# Antibody Fv edits against immunity protein 50

The target was immunity protein 50 of a polymorphic toxin system from the Rhizobium/Agrobacterium group.

Target sequence: MVIDNFDDLPLAKCWEYRFVEELVVKRISPVGFLDIKMVLTKQVPASSERITVHFDQCVEFRPDRMFILSGLDLQIEPKRSAFFEEVRFRIFDRENDAFEFLCGGFIFEIANVP

Starting Fv, numbered sequentially along each chain: VH: EVQLEQSGAELMKPGASVKISCKATGYTFTDSEMEWIKQRPGHSLEWIGEIDPKNGATYYNEKVKGKVTFTADASSNTAYMQLSSLTSEDSAVYYCARDYHGLNYWGQGTTLTVSS VL: DIELTQSPATLSVTPGDSVSLSCRASQSVQNYLHWYQQKSHESPRLLIKYANDLQSGIPSRFSGSGSGTDFTLSINSVETEDFGVYFCQQTGSDLVTFGGGTKLDIK

Structure prediction before any mutation:
Amino acid sequence: MVIDNFDDLPLAKCWEYRFVEELVVKRISPVGFLDIKMVLTKQVPASSERITVHFDQCVEFRPDRMFILSGLDLQIEPKRSAFFEEVRFRIFDRENDAFEFLCGGFIFEIANVP
Amino acid sequence: EVQLEQSGAELMKPGASVKISCKATGYTFTDSEMEWIKQRPGHSLEWIGEIDPKNGATYYNEKVKGKVTFTADASSNTAYMQLSSLTSEDSAVYYCARDYHGLNYWGQGTTLTVSS
Amino acid sequence: DIELTQSPATLSVTPGDSVSLSCRASQSVQNYLHWYQQKSHESPRLLIKYANDLQSGIPSRFSGSGSGTDFTLSINSVETEDFGVYFCQQTGSDLVTFGGGTKLDIK
């Protein structure tokens, strides 16, 4: 199941996945846009259910120390930027302010969900 | 301590232009967007738009397109809103507000009165 | 545009009463709804962000609840300093909008 729009975002139930297992930041273009991948789990260190979210056309990525290892509360808020016309969302951690960035879009990949 | 200090009340005639200032202190001016909000007497708050002082980029509510212009001067930590071709519908209190995980710091408001 | 409808328009209460103020959105804003207080002749003041997150420095008698389209601001044991107008605001769409306000008056 793929969730790639704001209206369907609650179907991802991202509030249940509080722990970052994997964070990948990839430089995609010479103009400084990034792709960011997060793999989130319900618990650590034991094996748990996972979701993967991909953020595209990301700018202004501001990770704050190693607080990413704490539990988080991932938020995807509508946001426009006149300077970055591609930007549609602001991504941040409401729990610990572990990160903040802007992005153009997102895709959640959720296996075995109808 | 974050403070936003706006310029004083304005009495204007229809057709004129006015520029309202908002001076920021207590934080790094270029780290946050500055929002502008209108409140007419007996009406709710209306979002006018925002400016990113880091790069000067602006985003306007479509309803005010062509009416307002935002600028920012990082050397003076001051944001500006200019309203043009004033009408009586522009009579309102105008607020600047810092967006830092919500509109948590507001200026004191600038009252604009447009009368013939 | 997402319309925010606040009810009641005016609520008259005695200090010590507990009250609930409603904000309803014309379409889902998820948890991206915020509450502000505006006292007479003052600027708005942020009370609650993201539906239920109490802003630093706001008394614990204020609380927020709801998600999607239906939101509530609750004030437990109203104090005299709480009288004024309360606005909701949504950031769950490209265009930020505010509700029409609820005036909390002394009875």

All structures and binding outcomes here were computed, and none came from experiment.

## Light-chain Y50F

The first candidate removed the hydroxyl of light-chain Y50 in CDR-L2. This tyrosine hydrogen-bonded to target R90, lay against F92 and R94, and bonded to R94 through its backbone. The edit was predicted to diminish binding sharply, and the starting design remained the parent. No reliable complex emerged. Because phenylalanine keeps the ring, the loss suggested that the hydroxyl mattered.

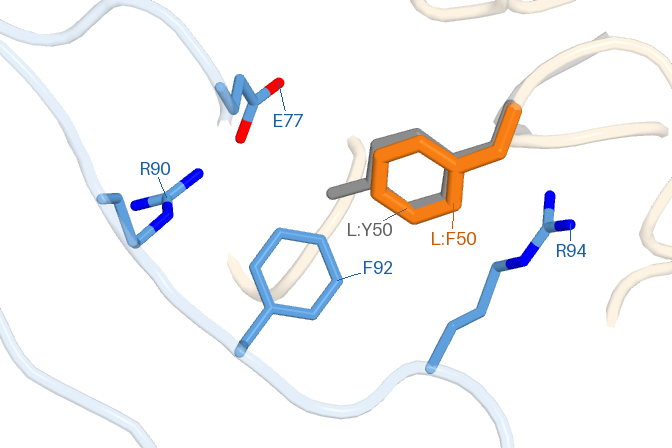
Light-chain Y50F beside target E77, R90, F92 and R94, with the old side chain gray, the new one orange and target residues blue. Dashes in these pictures mark polar contacts in a single prediction; the description keeps to bonds found in a majority of the models.

## Light-chain D94W

Light-chain D94 in CDR-L3, which formed a salt bridge with target R80, was replaced by tryptophan. Computed binding went up, and the candidate became the parent. W94 lay against target P78, K79, R80, R88 and F89 and made a backbone hydrogen bond to R80, while light-chain Y50 gained a bond to target E77. Broad coverage by the indole ring probably outweighed the lost charge pair.

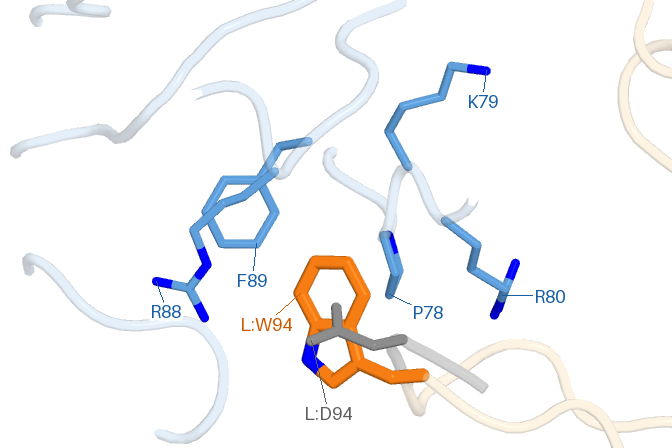
Light-chain D94W with target P78, K79, R80, R88 and F89.

## Heavy-chain Y100L / light-chain G92P

This candidate changed heavy-chain Y100 in CDR-H3 and light-chain G92 in CDR-L3, which only grazed target D97 and F6, respectively. By the model, it was far less likely to bind than the parent, and it was dropped. Its placement on the target was uncertain. Proline may have distorted CDR-L3 by restricting the backbone, but the edits could not be separated.

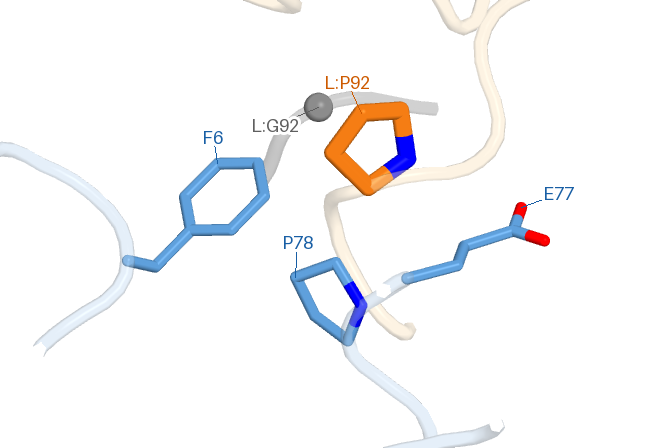
Light-chain G92P with target F6, E77 and P78.

## Light-chain Y50D

Aspartate replaced light-chain Y50, which in this parent bonded to target E77 and rested against F92 and R94. The edit was computed to be strongly unfavorable and was discarded. No dependable pose was found. Although aspartate might complement the nearby arginines, it is short, lacks a ring and could repel target E77. Together with Y50F, this suggested a need for a hydroxyl held at the reach of an aromatic ring.

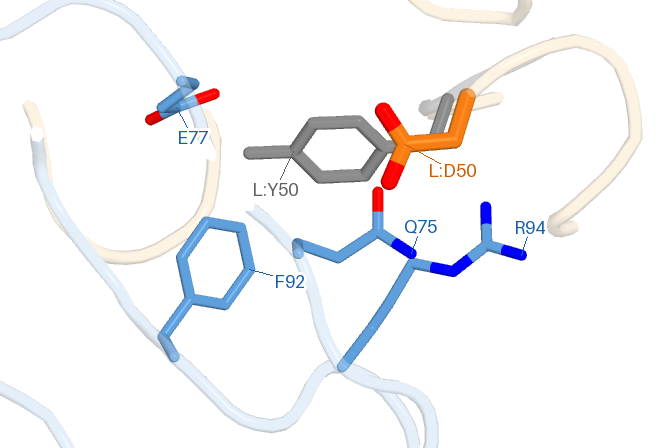
Light-chain Y50D, overlaid on the parent's pose, with target Q75, E77, F92 and R94.

## Light-chain K49Q/G92I

These edits altered light-chain framework residue K49, in marginal contact with target R94, and light-chain G92, at the edge of target F6. Computed binding fell steeply, and the parent was retained. The model gave no trustworthy interface. Either the lost positive charge or a branched side chain crowding CDR-L3 could have been responsible.

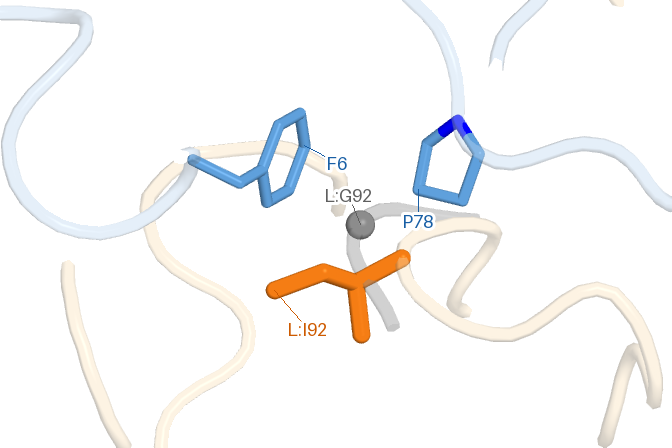
Light-chain G92I, from the pairing with K49Q, beside target F6 and P78.

## Heavy-chain I51T / light-chain G92I

Light-chain G92I was next combined with an edit to heavy-chain I51 in CDR-H2, which only brushed target S81. The pair was predicted to diminish binding greatly and was set aside. The binding mode was again unresolved. Every candidate lacking light-chain G92 had fared badly, suggesting that the loop needed glycine's small size or flexibility, although that position was never edited alone.

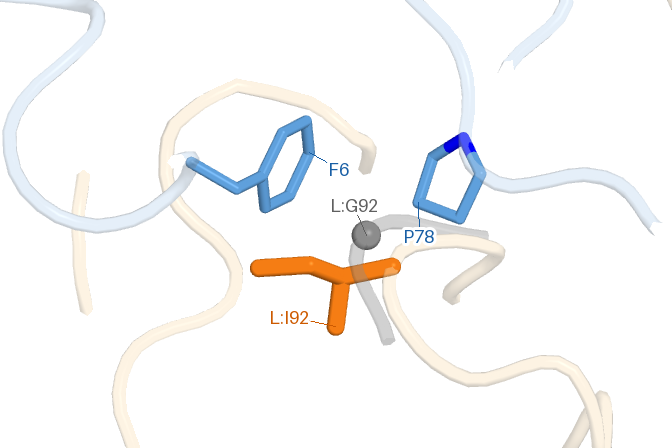
Light-chain G92I, from the pairing with heavy-chain I51T, beside target F6 and P78.

## Light-chain Y32R/W94Y

Arginine replaced light-chain Y32 in CDR-L1, which contacted target F6, I76 and E77 and bonded to the I76 backbone. Tyrosine replaced light-chain W94, which covered the patch around target R80. The combination was computed to be highly unfavorable and was not kept. The model could not place it with confidence. A charge beside nonpolar F6 and I76, a smaller ring near R80, or both may have been costly.

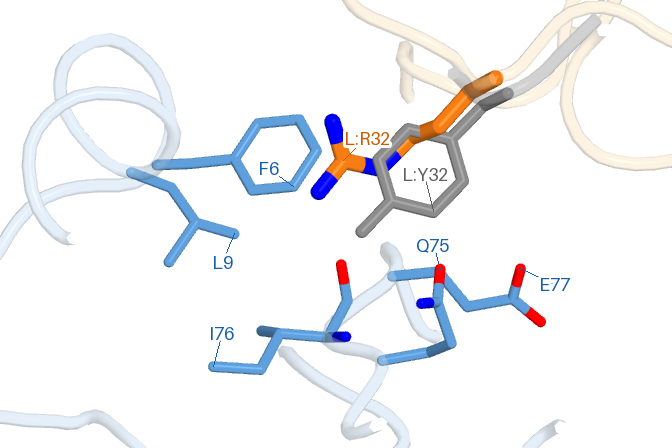
Light-chain Y32R, overlaid on the parent's pose, with target F6, L9, Q75, I76 and E77.

## Heavy-chain E50Q

This edit neutralized heavy-chain E50 in CDR-H2, which in the parent hydrogen-bonded to the backbone and side chain of target S81. Computed binding went down, so glutamate stayed. Q50 made the same contacts, which therefore did not explain the result. Lost attraction to target K79, the salt-bridge partner of E50 in the starting design, was one possibility.

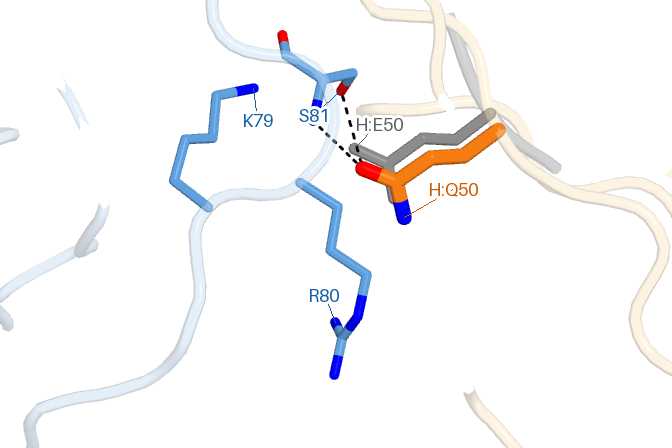
Heavy-chain E50Q with target K79, R80 and S81.

## Light-chain L95M

Methionine replaced light-chain L95, a CDR-L3 residue that scarcely reached target R80. Predicted binding was essentially unchanged, and the parent stood. M95 had no persistent target contact, and light-chain W94 lost its backbone bond to target R80. A similar nonpolar side chain was apparently tolerated at this peripheral position.

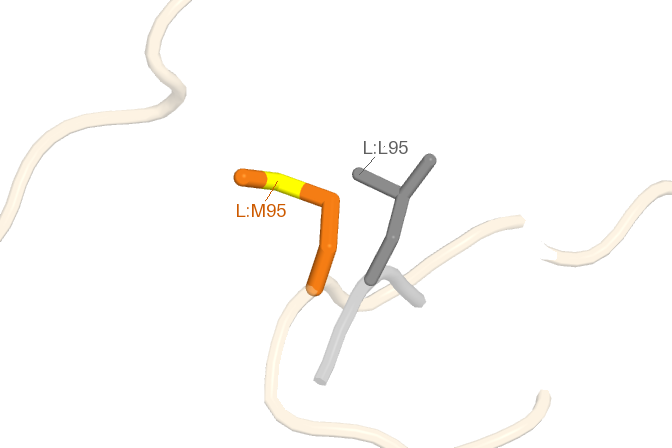
Light-chain L95M, with no target residue near enough to be drawn.

## Heavy-chain Y59L

Heavy-chain Y59 in CDR-H2, which lay against target R80 and S81, was changed to leucine. The edit was predicted to boost binding and was carried forward. L59 kept those contacts and added target A82, and light-chain T91 settled against target E77. Light-chain W94 lost its contact with target P78 and its backbone bond to R80. The smaller aliphatic side chain may have fitted this target loop more closely.

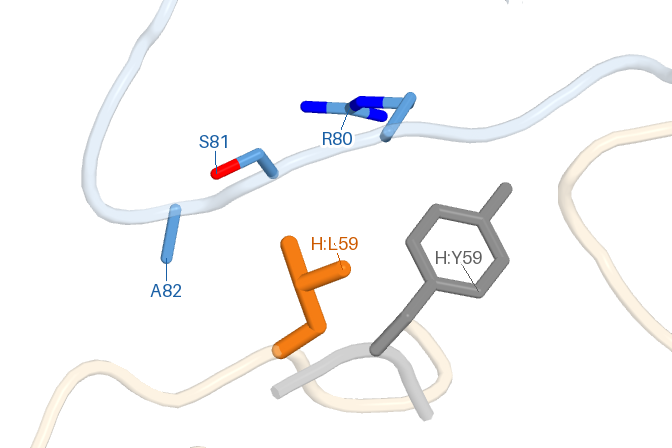
Heavy-chain Y59L with target R80, S81 and A82.

## Light-chain Y32R

Light-chain Y32R was then tested alone. In the new parent, the tyrosine touched target F6, I76 and E77 and hydrogen-bonded to Q75 and the I76 backbone. The candidate was much less likely to bind, by the model, and was rejected. No well-defined complex was obtained. Arginine was thus enough for a large predicted loss, plausibly because a flexible, charged side chain substituted poorly for a ring on this partly nonpolar surface.

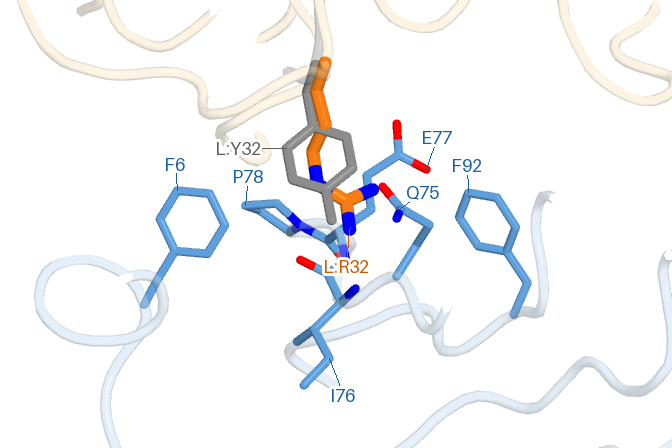
Light-chain Y32R, overlaid on the parent's pose, with target F6, Q75, I76, E77, P78 and F92.

## Heavy-chain N55I / light-chain T91I

Isoleucine replaced both heavy-chain N55 in CDR-H2, which rested on target F83, and light-chain T91 in CDR-L3, which touched and hydrogen-bonded to target E77. Computed binding dropped markedly, and neither edit was kept. Each isoleucine still touched the same partner, and heavy-chain H101 gained contact with target F92, but the bond to E77 was gone. Leaving that carboxylate against a nonpolar group was a likely cost, though N55I may also have contributed.

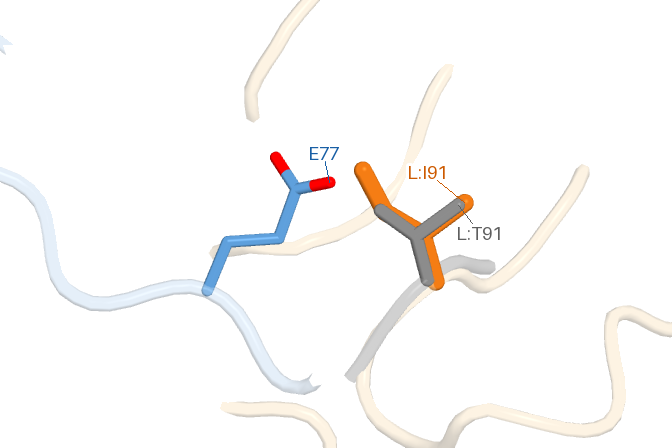
Light-chain T91I with target E77.

## Heavy-chain H101R / light-chain Y32F

Arginine replaced heavy-chain H101 in CDR-H3, which hydrogen-bonded to target R90. Phenylalanine replaced light-chain Y32, which lay on target F6, I76 and E77 and bonded to Q75 and the I76 backbone. The pair was computed to be favorable and became the parent. R101 formed a salt bridge with target D97. F32 gave up the hydrogen bonds but kept the ring contacts and added target P78. The gain could have come from the charge pair, the extended packing or both.

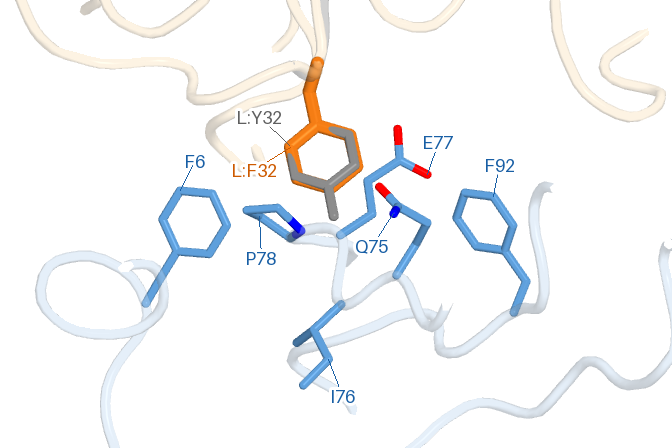
Light-chain Y32F with target F6, Q75, I76, E77, P78 and F92.

## Heavy-chain T58R / light-chain N52D

These edits changed heavy-chain T58 in CDR-H2, in slight contact with target A82, and light-chain N52 in CDR-L2, which hydrogen-bonded to target R94. Computed binding stayed about level, and the parent was retained. R58 remained peripheral, whereas D52 formed a salt bridge with R94. Elsewhere, heavy-chain D99 lost its salt bridge to target K79, and heavy-chain K54 approached the like-charged target R62. These electrostatic changes may have offset one another.

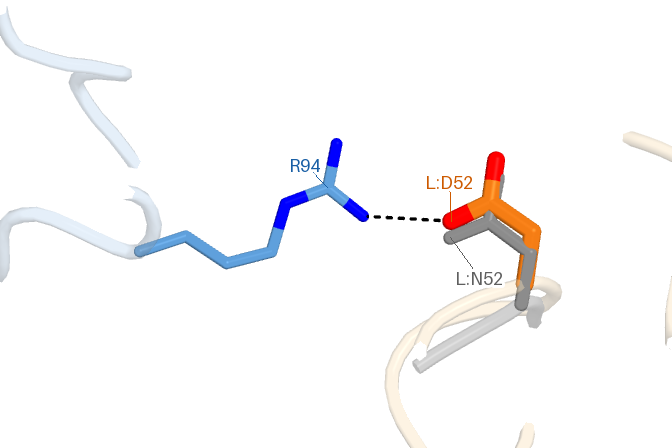
Light-chain N52D with target R94.

## Light-chain F32L

Leucine replaced light-chain F32, whose ring spanned target F6, I76, E77 and P78. The edit was predicted to diminish binding and was not adopted. L32 reached only F6 and E77. Light-chain Y50 gained contact with target Q75 and a bond to E77 but lost its backbone bond to R94, and heavy-chain R101 met target F92. Hydrophobicity alone seemed insufficient, probably because leucine covered less of the patch than a flat ring.

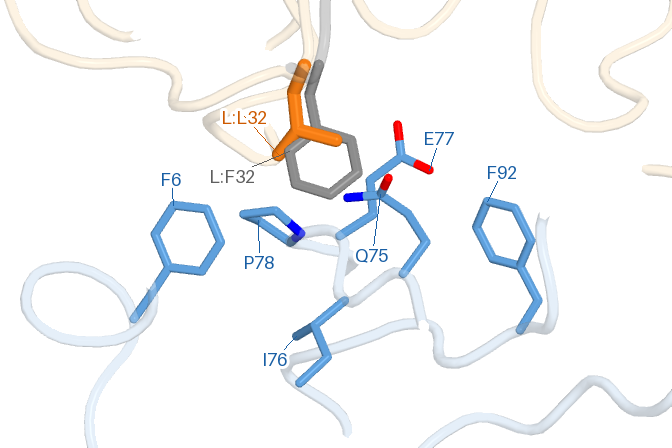
Light-chain F32L with target F6, Q75, I76, E77, P78 and F92.

## Heavy-chain Y59L/H101R with light-chain Y32F/D94W

The best design carried these four edits. It had a confidently predicted interface and, by the model, was far more likely to bind than the starting Fv.

Final sequence: VH: EVQLEQSGAELMKPGASVKISCKATGYTFTDSEMEWIKQRPGHSLEWIGEIDPKNGATLYNEKVKGKVTFTADASSNTAYMQLSSLTSEDSAVYYCARDYRGLNYWGQGTTLTVSS VL: DIELTQSPATLSVTPGDSVSLSCRASQSVQNFLHWYQQKSHESPRLLIKYANDLQSGIPSRFSGSGSGTDFTLSINSVETEDFGVYFCQQTGSWLVTFGGGTKLDIK

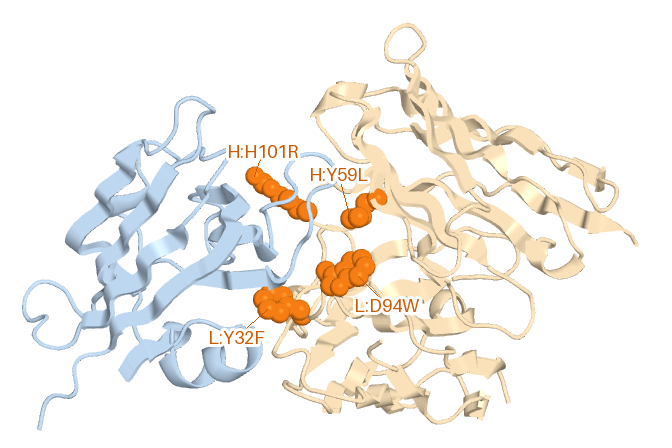
The whole final complex, with the target pale blue, the binder pale orange and side chains that differ from the start as orange spheres.

In the light chain, the predictions favored aromatic side chains: a ring at position 32 over target F6 and I76 to P78, tyrosine at 50 against target R90, F92 and R94, and tryptophan at 94, which in the final complex retained only its packing against target R80. Polar light-chain residues surrounded these rings, with Q30 bonding to the target F6 backbone, N31 to Q75 and T91 to E77, while N52 and D53 engaged target R94.

In the heavy chain, the favored design paired complementary charges, with E50 and D99 at target K79 and R101 at target D97. Heavy-chain N55, A57 and L59 covered the target loop from R80 to F83, where leucine at 59 was preferred to tyrosine.

The predictions argued against phenylalanine or aspartate at light-chain 50, arginine or leucine at light-chain 32, and neutralizing heavy-chain E50. Less certainly, since the evidence came from paired edits, they also favored keeping glycine at light-chain 92 and a hydrogen-bonding side chain at light-chain 91.